The target is ATP synthase subunit F from Bacteria candidate phyla, possibly just one domain of it. This subunit belongs to the rotary enzyme family that couples ion flow to making or using ATP.

Target sequence: MSGRALAIVGKRSTVMPFLATGARVVYVRKGECVKTVEDLIEDGMKIIFFTEEFIDELSEILLKYRTQTLPCLIPIPSGRGKTRIAIERIRGVIKKAVGADIFLEER

The starting binder is an 89-residue minibinder built from three helices.

Starting design: DEEEEEEEEKEELVFLLLELLYMIAKLIVRIGKEAKEGGASKEDLRIIKEAALDLFKAYKKYKEEFGDDEFEEEEEELYEEIRKMINEV

Predicted structure:
Amino acid sequence: MSGRALAIVGKRSTVMPFLATGARVVYVRKGECVKTVEDLIEDGMKIIFFTEEFIDELSEILLKYRTQTLPCLIPIPSGRGKTRIAIERIRGVIKKAVGADIFLEER
Amino acid sequence: DEEEEEEEEKEELVFLLLELLYMIAKLIVRIGKEAKEGGASKEDLRIIKEAALDLFKAYKKYKEEFGDDEFEEEEEELYEEIRKMINEV
Repeated sequence: MSGRALAIVGKRSTVMPFLATGARVVYVRKGECVKTVEDLIEDGMKIIFFTEEFIDELSEILLKYRTQTLPCLIPIPSGRGKTRIAIERIRGVIKKAVGADIFLEER
Repeated sequence: DEEEEEEEEKEELVFLLLELLYMIAKLIVRIGKEAKEGGASKEDLRIIKEAALDLFKAYKKYKEEFGDDEFEEEEEELYEEIRKMINEV
């Protein structure tokens, strides 16, 4: 059910583990990402994560949808880190969202 | 050393799930603000909230299969914070 709203597209090694999430996972190689993303949007996907090496390939689609709330096309950053650090970063965003200083980040 | 590589792969996967959750949390905040100002629909917000819950479920599932309980209290606090943020918008 929820896999209808969220798709994850990109390099197999990065996106394959997300199959367990119930999200729509699609493996792509260079040259395949534009068609794939267009098909996902047509299928009704609202949030599409893509591995960041495809940013240049998707530039026209990213421009097309930049002013719309949905569909939202979000690059997945590359990198390694510790789970504790990631948790602290998420908590920091949430604290700012509920705190008095939220507007400083949105400018 | 095969165990060490497996541990690094599990940590990387858990980290990526949390990074995606972080990005959706930021999006929920932005969309919630726009909805209060009449810019975004409540249906858009519902869709994004559903995605956040799906990613958190995936995170917990992977932790149950591959991880230990080292961060369980911190994870429950994070879940409640995400739920609170979702209810604020």

Helix 1 runs through the middle of the interface. Its L16, L17 and L20 cover the target's F18, L20 also reaches F49 and I76, and L18 lies against A86, I87 and I90. Helix 2 sits over the target's first residues and the I47 strand, with D54 hydrogen-bonded to S2. Helix 3 is more charged: E77 and E81 both form salt bridges with R91, while L78 touches I90. Structures and outcomes here are all computed: every effect on binding is read from a calculated interface score, and none has been tested in the lab.

Each design below changes the best one so far, called the baseline.

## Design 1: A51L and L78V

Together, A51L and L78V are predicted to bind worse, so the baseline stays as it was. In the baseline, A51 on helix 2 only grazes the target's L6 and I47, while L78 on helix 3 packs against I90. The model of the changed binder is too uncertain to read new contacts from. Valine is smaller than leucine, so V78 may cover I90 less well, but the pair can't be separated.

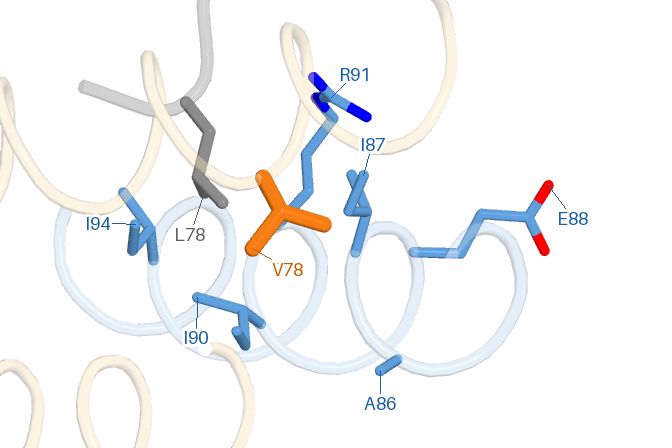
L78V beside the target's I87, I90 and I94, with the old side chain in gray, the new one in orange and the target's residues in blue. Only one of the repeated predictions is pictured each time, with dashes for its possible hydrogen bonds; the discussion ignores those that don't recur across predictions.

## Design 2: L20W

L20W ranks lower than the baseline and is not carried forward. L20 sits mid-helix 1, against the target's F18, F49 and I76. Again the predicted pose is not reliable enough to show where the new side chain goes. Tryptophan is greasy too, so size is the likelier problem: it may be too bulky for a spot that leucine already fills.

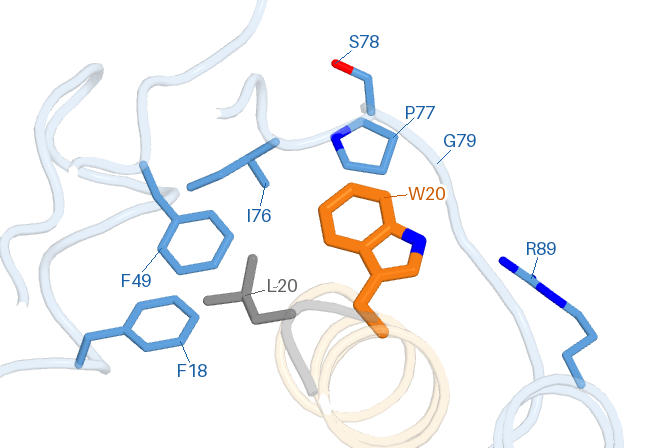
L20W near the target's F18, F49 and I76.

## Design 3: E19V

E19V ranks level with the baseline, which is kept. E19, on helix 1, forms a salt bridge with the target's R89. V19 gives that up and packs on I90 and I94 instead. The binder also shifts: Y22 loses V93, L78 loses I90, and Y62 swaps a hydrogen bond to the backbone of P17 for one to the backbone of A20. The new greasy contact may roughly pay for the lost charge pair.

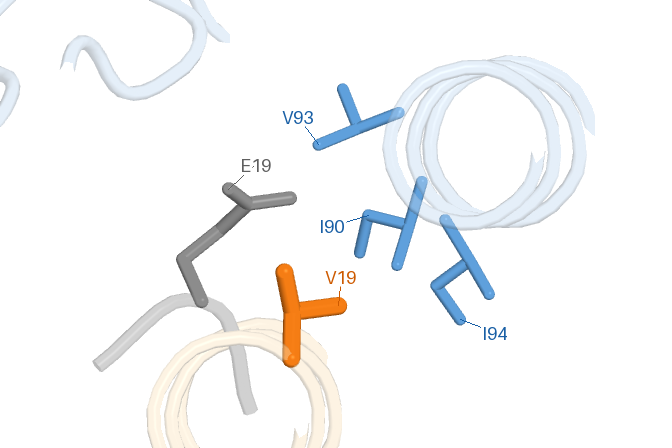
E19V with the target's I90, V93 and I94.

## Design 4: E77I

E77I is predicted to improve binding by a wide margin, and becomes the new baseline. On helix 3, E77 pairs its negative charge with the target's R91. I77 drops that salt bridge and packs on I94. As the pose shifts, neighboring E74 comes to rest on R91 and L78 adds a contact with V93. The likely reason is that a greasy side chain suits I94 better than a charged one does.

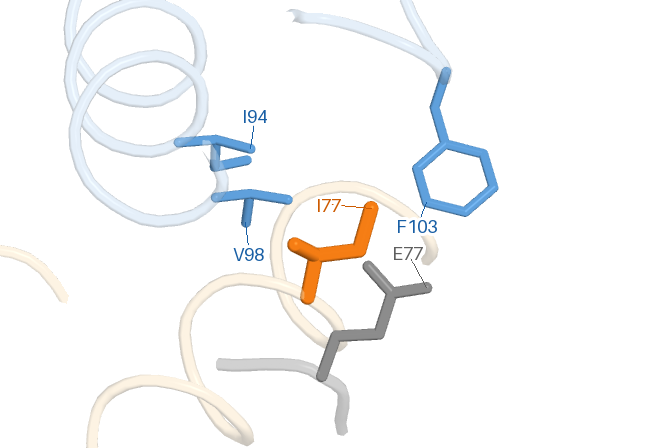
E77I facing the target's I94, V98 and F103.

## Design 5: F15W, L17I, E19A and A51D

This set of four changes, F15W, L17I, E19A and A51D, is predicted to bind worse, and the baseline holds. F15 packs on T83, A86, I87 and I90; W15 keeps the two isoleucines but trades T83 and A86 for R91 and I94. I17 still covers F18. A19 stays on I90 without the salt bridge to R89. D51 gains hydrogen bonds to the backbone of A5 and L6 but leaves S2. Elsewhere, L55 loses L6 and E74 loses R91. The lost charge pair at R89 is one possible cause, though nothing here isolates it.

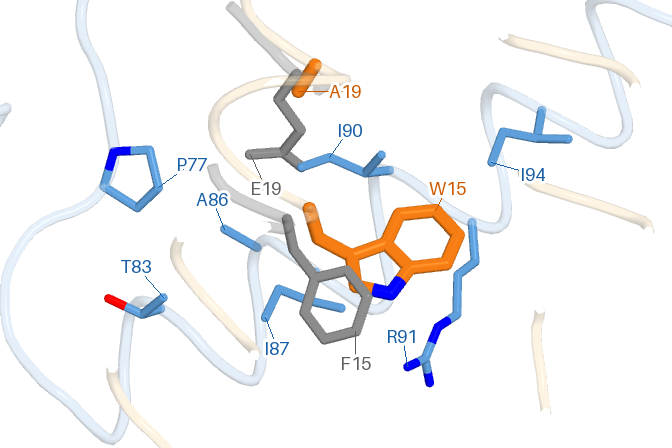
F15W and E19A around the target's A86, I87, I90 and I94.

## Design 6: L13F and F15L

L13F and F15L together rank higher than the baseline, and both are carried forward. Near the start of helix 1, L13 packs on the target's P17 and F18, and F13 touches the same two residues. L15 keeps A86, I87 and I90 but lets go of T83. M23 gains F49, while Y62 loses its hydrogen bond to the backbone of P17. An aromatic ring may suit the proline and phenylalanine beside position 13, but the two changes are not tested apart.

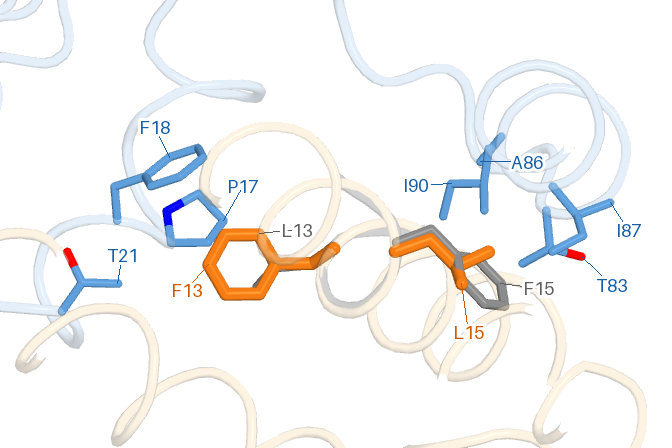
L13F and F15L with the target's P17, F18, A86, I87 and I90.

## Design 7: E81F

E81F is predicted to impair binding severely, so the baseline is unchanged. E81, toward the end of helix 3, makes only light contact with the target's A97 and V98. F81 does find a partner in F103, but the binder moves. L15 loses A86 and I90, and E19 trades R89 for P77. The larger side chain may be forcing that shift, at the expense of helix 1.

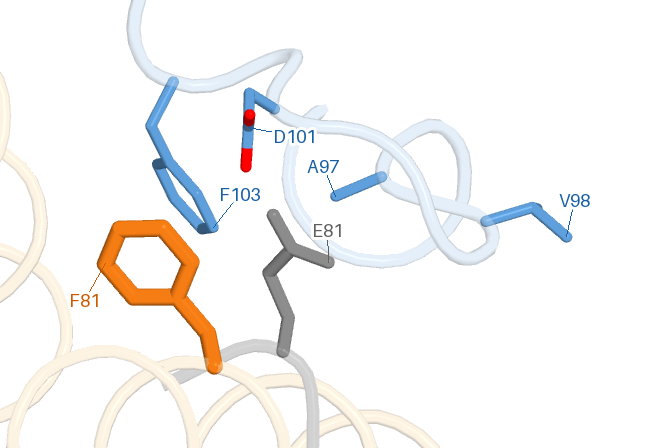
E81F near the target's A97, V98 and F103.

## Design 8: L16I and E34R

With L16I and E34R, predicted binding comes out about even, and the baseline is retained. L16 packs on the target's F18 and P77, while I16 has only slight contact with I76, P77 and R89. At the far end of helix 1, R34 keeps both the hydrogen bond and the packing that E34 has with T69. E8 gains a hydrogen bond to T83 and E12 one to the backbone of G79, but R30 and D54 each lose one. Gains and losses may simply cancel. T69 is polar and uncharged, which may be why it accepts either charge.

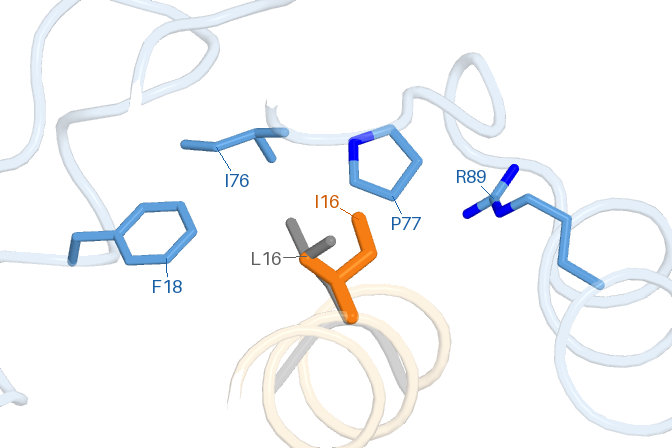
L16I beside the target's F18, I76, P77 and R89.

## Design 9: L15A and F71I

L15A and F71I together rank far lower, and neither is kept. L15 covers the target's A86, I87 and I90; A15 reaches only G81. F71, in the loop before helix 3, packs on T83 and I87, whereas I71 holds no lasting contact. Hydrogen bonds from E12, R30 and D54 disappear as well. Alanine is probably too small to cover the greasy patch, although the change at 71 may share the blame.

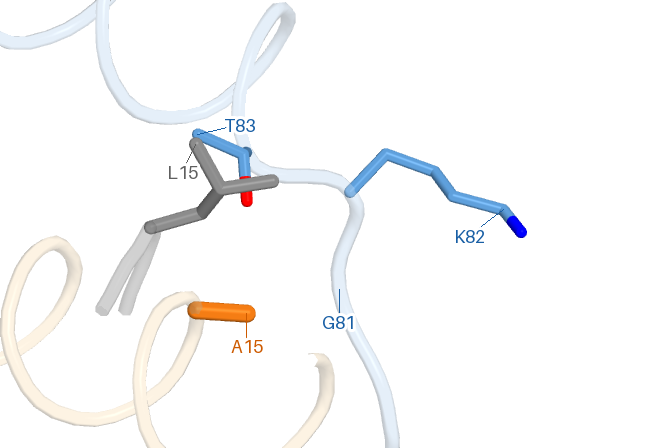
L15A with the target's G81, K82 and T83.

## Design 10: E73H

E73H leaves the predicted ranking about where it was, and the baseline stays. E73, at the start of helix 3, rests against the target's E106, a residue of the same negative charge. H73 makes no lasting contact. Relief from the like charges may offset the lost packing.

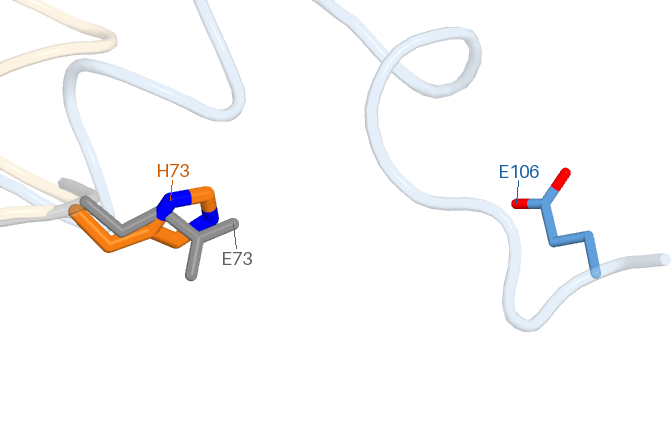
E73H and the target's E106.

## Design 11: F71W

F71W is predicted to bind about as well as the baseline, which is not replaced. F71 packs on the target's T83 and I87, and W71 keeps only I87. Both side chains are large and aromatic, so I87 may be served equally well by either.

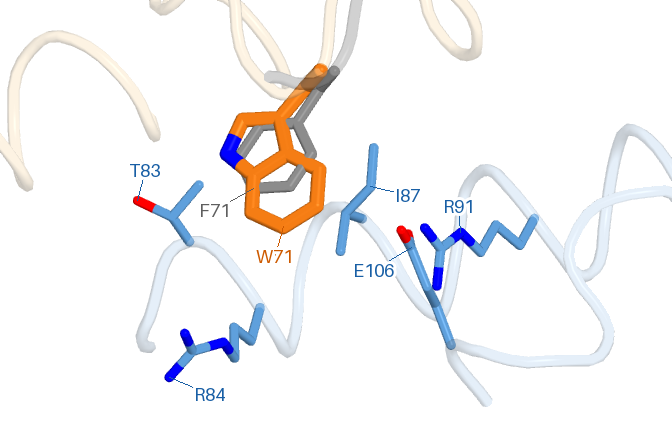
F71W near the target's T83 and I87.

## Design 12: E9K, L20I, A51I and L78I

The combination of E9K, L20I, A51I and L78I is predicted to bind better, and becomes the new baseline. I20 keeps F18, F49 and I76, and I78 keeps I90, V93 and I94. K9 only brushes G81, where E9 had no steady contact. The clearest local difference is on helix 2: A51 barely meets S2, while I51 packs on A5 and L6. E8 also gains a hydrogen bond to T83, and D54 loses its contacts with S2. Better greasy cover at 51 may help, but the four changes arrive together.

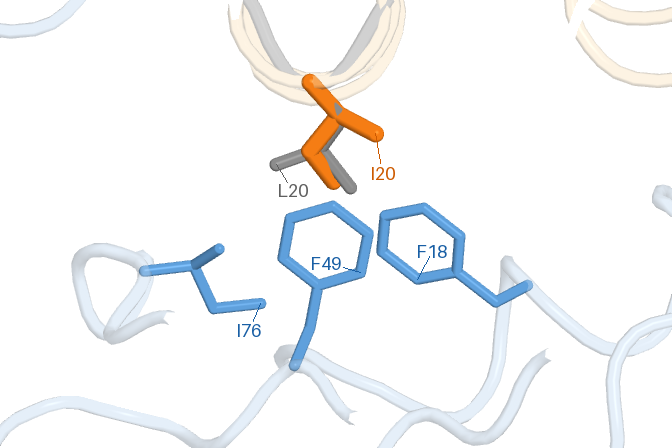
L20I against the target's F18, F49 and I76.

## Design 13: D44Q

D44Q ranks far lower, and the baseline stands. D44, at the start of helix 2, forms a salt bridge with the target's K46 and packs on L70. Q44 keeps L70 but, having no charge, cannot pair with the lysine. That loss is the likeliest reason for the drop. E8, on helix 1, also loses its contacts with G81 and T83.

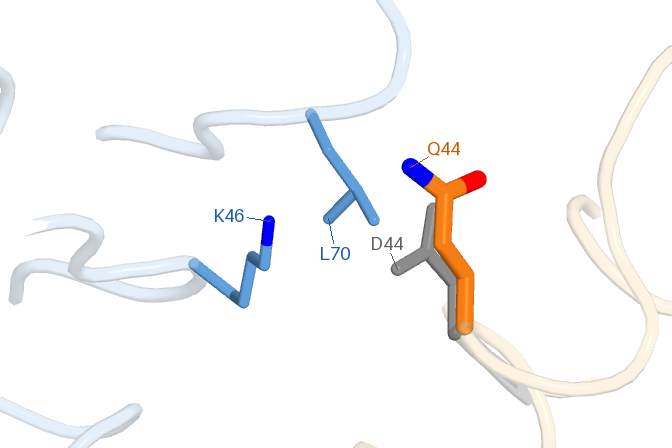
D44Q with the target's K46 and L70.

## Design 14: A58Q

A58Q is predicted to impair binding and is set aside. A58, on helix 2, packs on the target's T21, and so does Q58. The visible losses are on helix 1, where E8 leaves T83 and E12 leaves G79. Glutamine may be too large for this close-fitting spot, but the contacts at 58 don't explain the result.

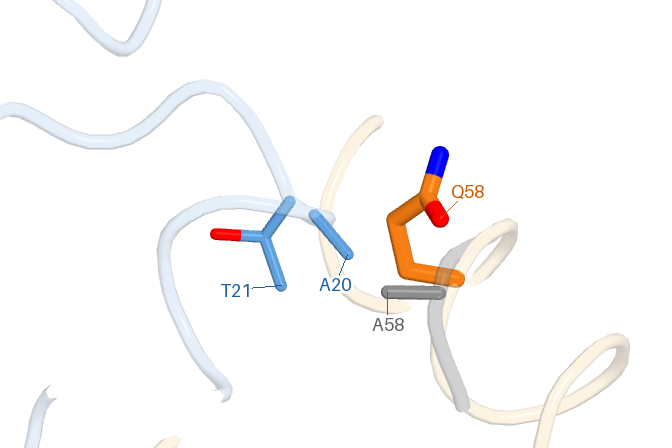
A58Q beside the target's A20 and T21.

## Design 15: E11Q, L17A, F71Y and E74L

E11Q, L17A, F71Y and E74L together are predicted to bind far worse, leaving the baseline in place. E11 hardly meets T83, and Q11 has no steady contact. A17 keeps only a trace of L17's packing on F18, while Y71 stays on I87 as F71 does. E74 packs on I87, R91, I94 and F103 and forms a salt bridge with R91; L74 keeps I94 alone. Losing cover on F18 and the charge pair at R91 could both matter, but the set doesn't say which weighs more.

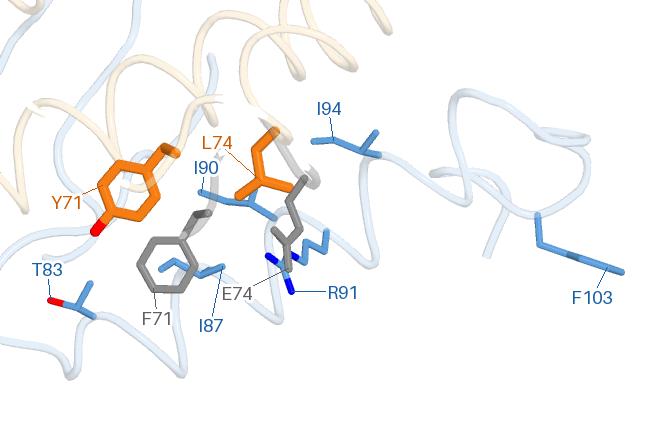
F71Y and E74L around the target's I87, R91, I94 and F103.

## Design 16: E74W

E74W, made alone, ranks lower than the baseline and is not adopted. W74 only skims the target's R91 and K95, losing the salt bridge and the broad packing of E74. E11 picks up a salt bridge with R84, yet E8 again loses G81 and T83. Tryptophan carries no charge to pair with R91, which may be what costs it.

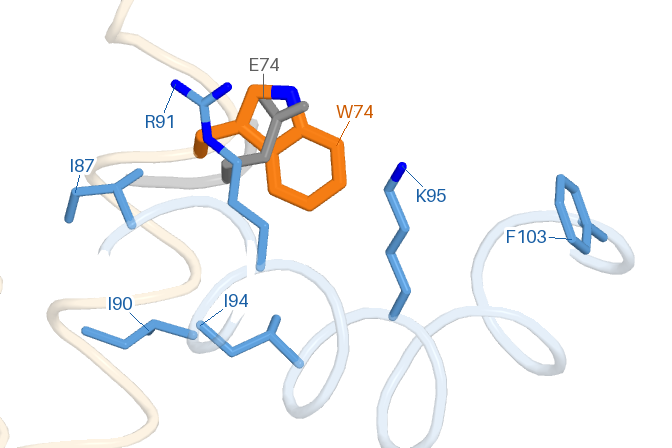
E74W with the target's I87, R91, I94, K95 and F103.

## The final design

The best design is the baseline set by Design 12. It carries L13F, F15L, E77I, E9K, L20I, A51I and L78I, and is predicted to bind far better than the start.

Final design: DEEEEEEEKKEEFVLLLLEILYMIAKLIVRIGKEAKEGGASKEDLRIIKEIALDLFKAYKKYKEEFGDDEFEEEEEIIYEEIRKMINEV

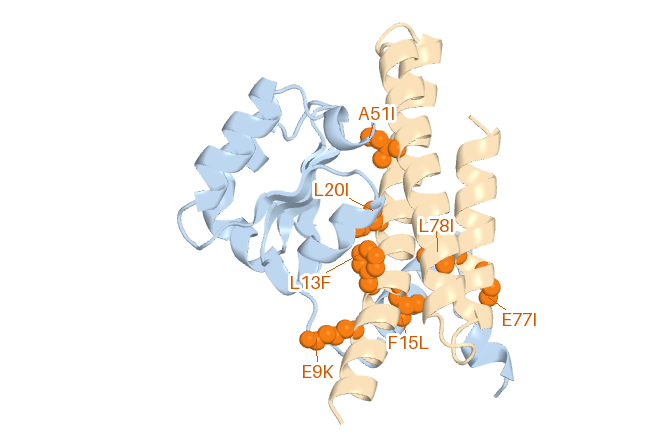
The whole final complex, with the target in pale blue, the binder in pale orange and the changed side chains as orange spheres.

## What this target wants from a binder

The predictions favor a greasy core ringed by a few well-placed charges. On helix 1, positions 13, 15, 17 and 20 cover F18, F49, I76 and the A86–I90 helix. Position 20 takes leucine or isoleucine but not tryptophan. At 15, leucine and phenylalanine both appear in strong designs, while alanine and tryptophan appear only in weaker combinations.

On helix 3, isoleucine at 77 is the clearest single gain, set against I94. Position 78 accepts leucine or isoleucine. Greasy is not better everywhere, though: phenylalanine at 81 is strongly disfavored, and E74 does better than tryptophan beside R91.

On helix 2, D44 should keep its charge for K46, and 58 should stay small. Isoleucine at 51 looks promising, but was tested only in company. Positions 19, 71 and 73 are more forgiving: valine at 19, tryptophan at 71 and histidine at 73 each change little.

What to avoid, then, is oversized side chains at 20 and 81, and losing the charges that face K46 and R91.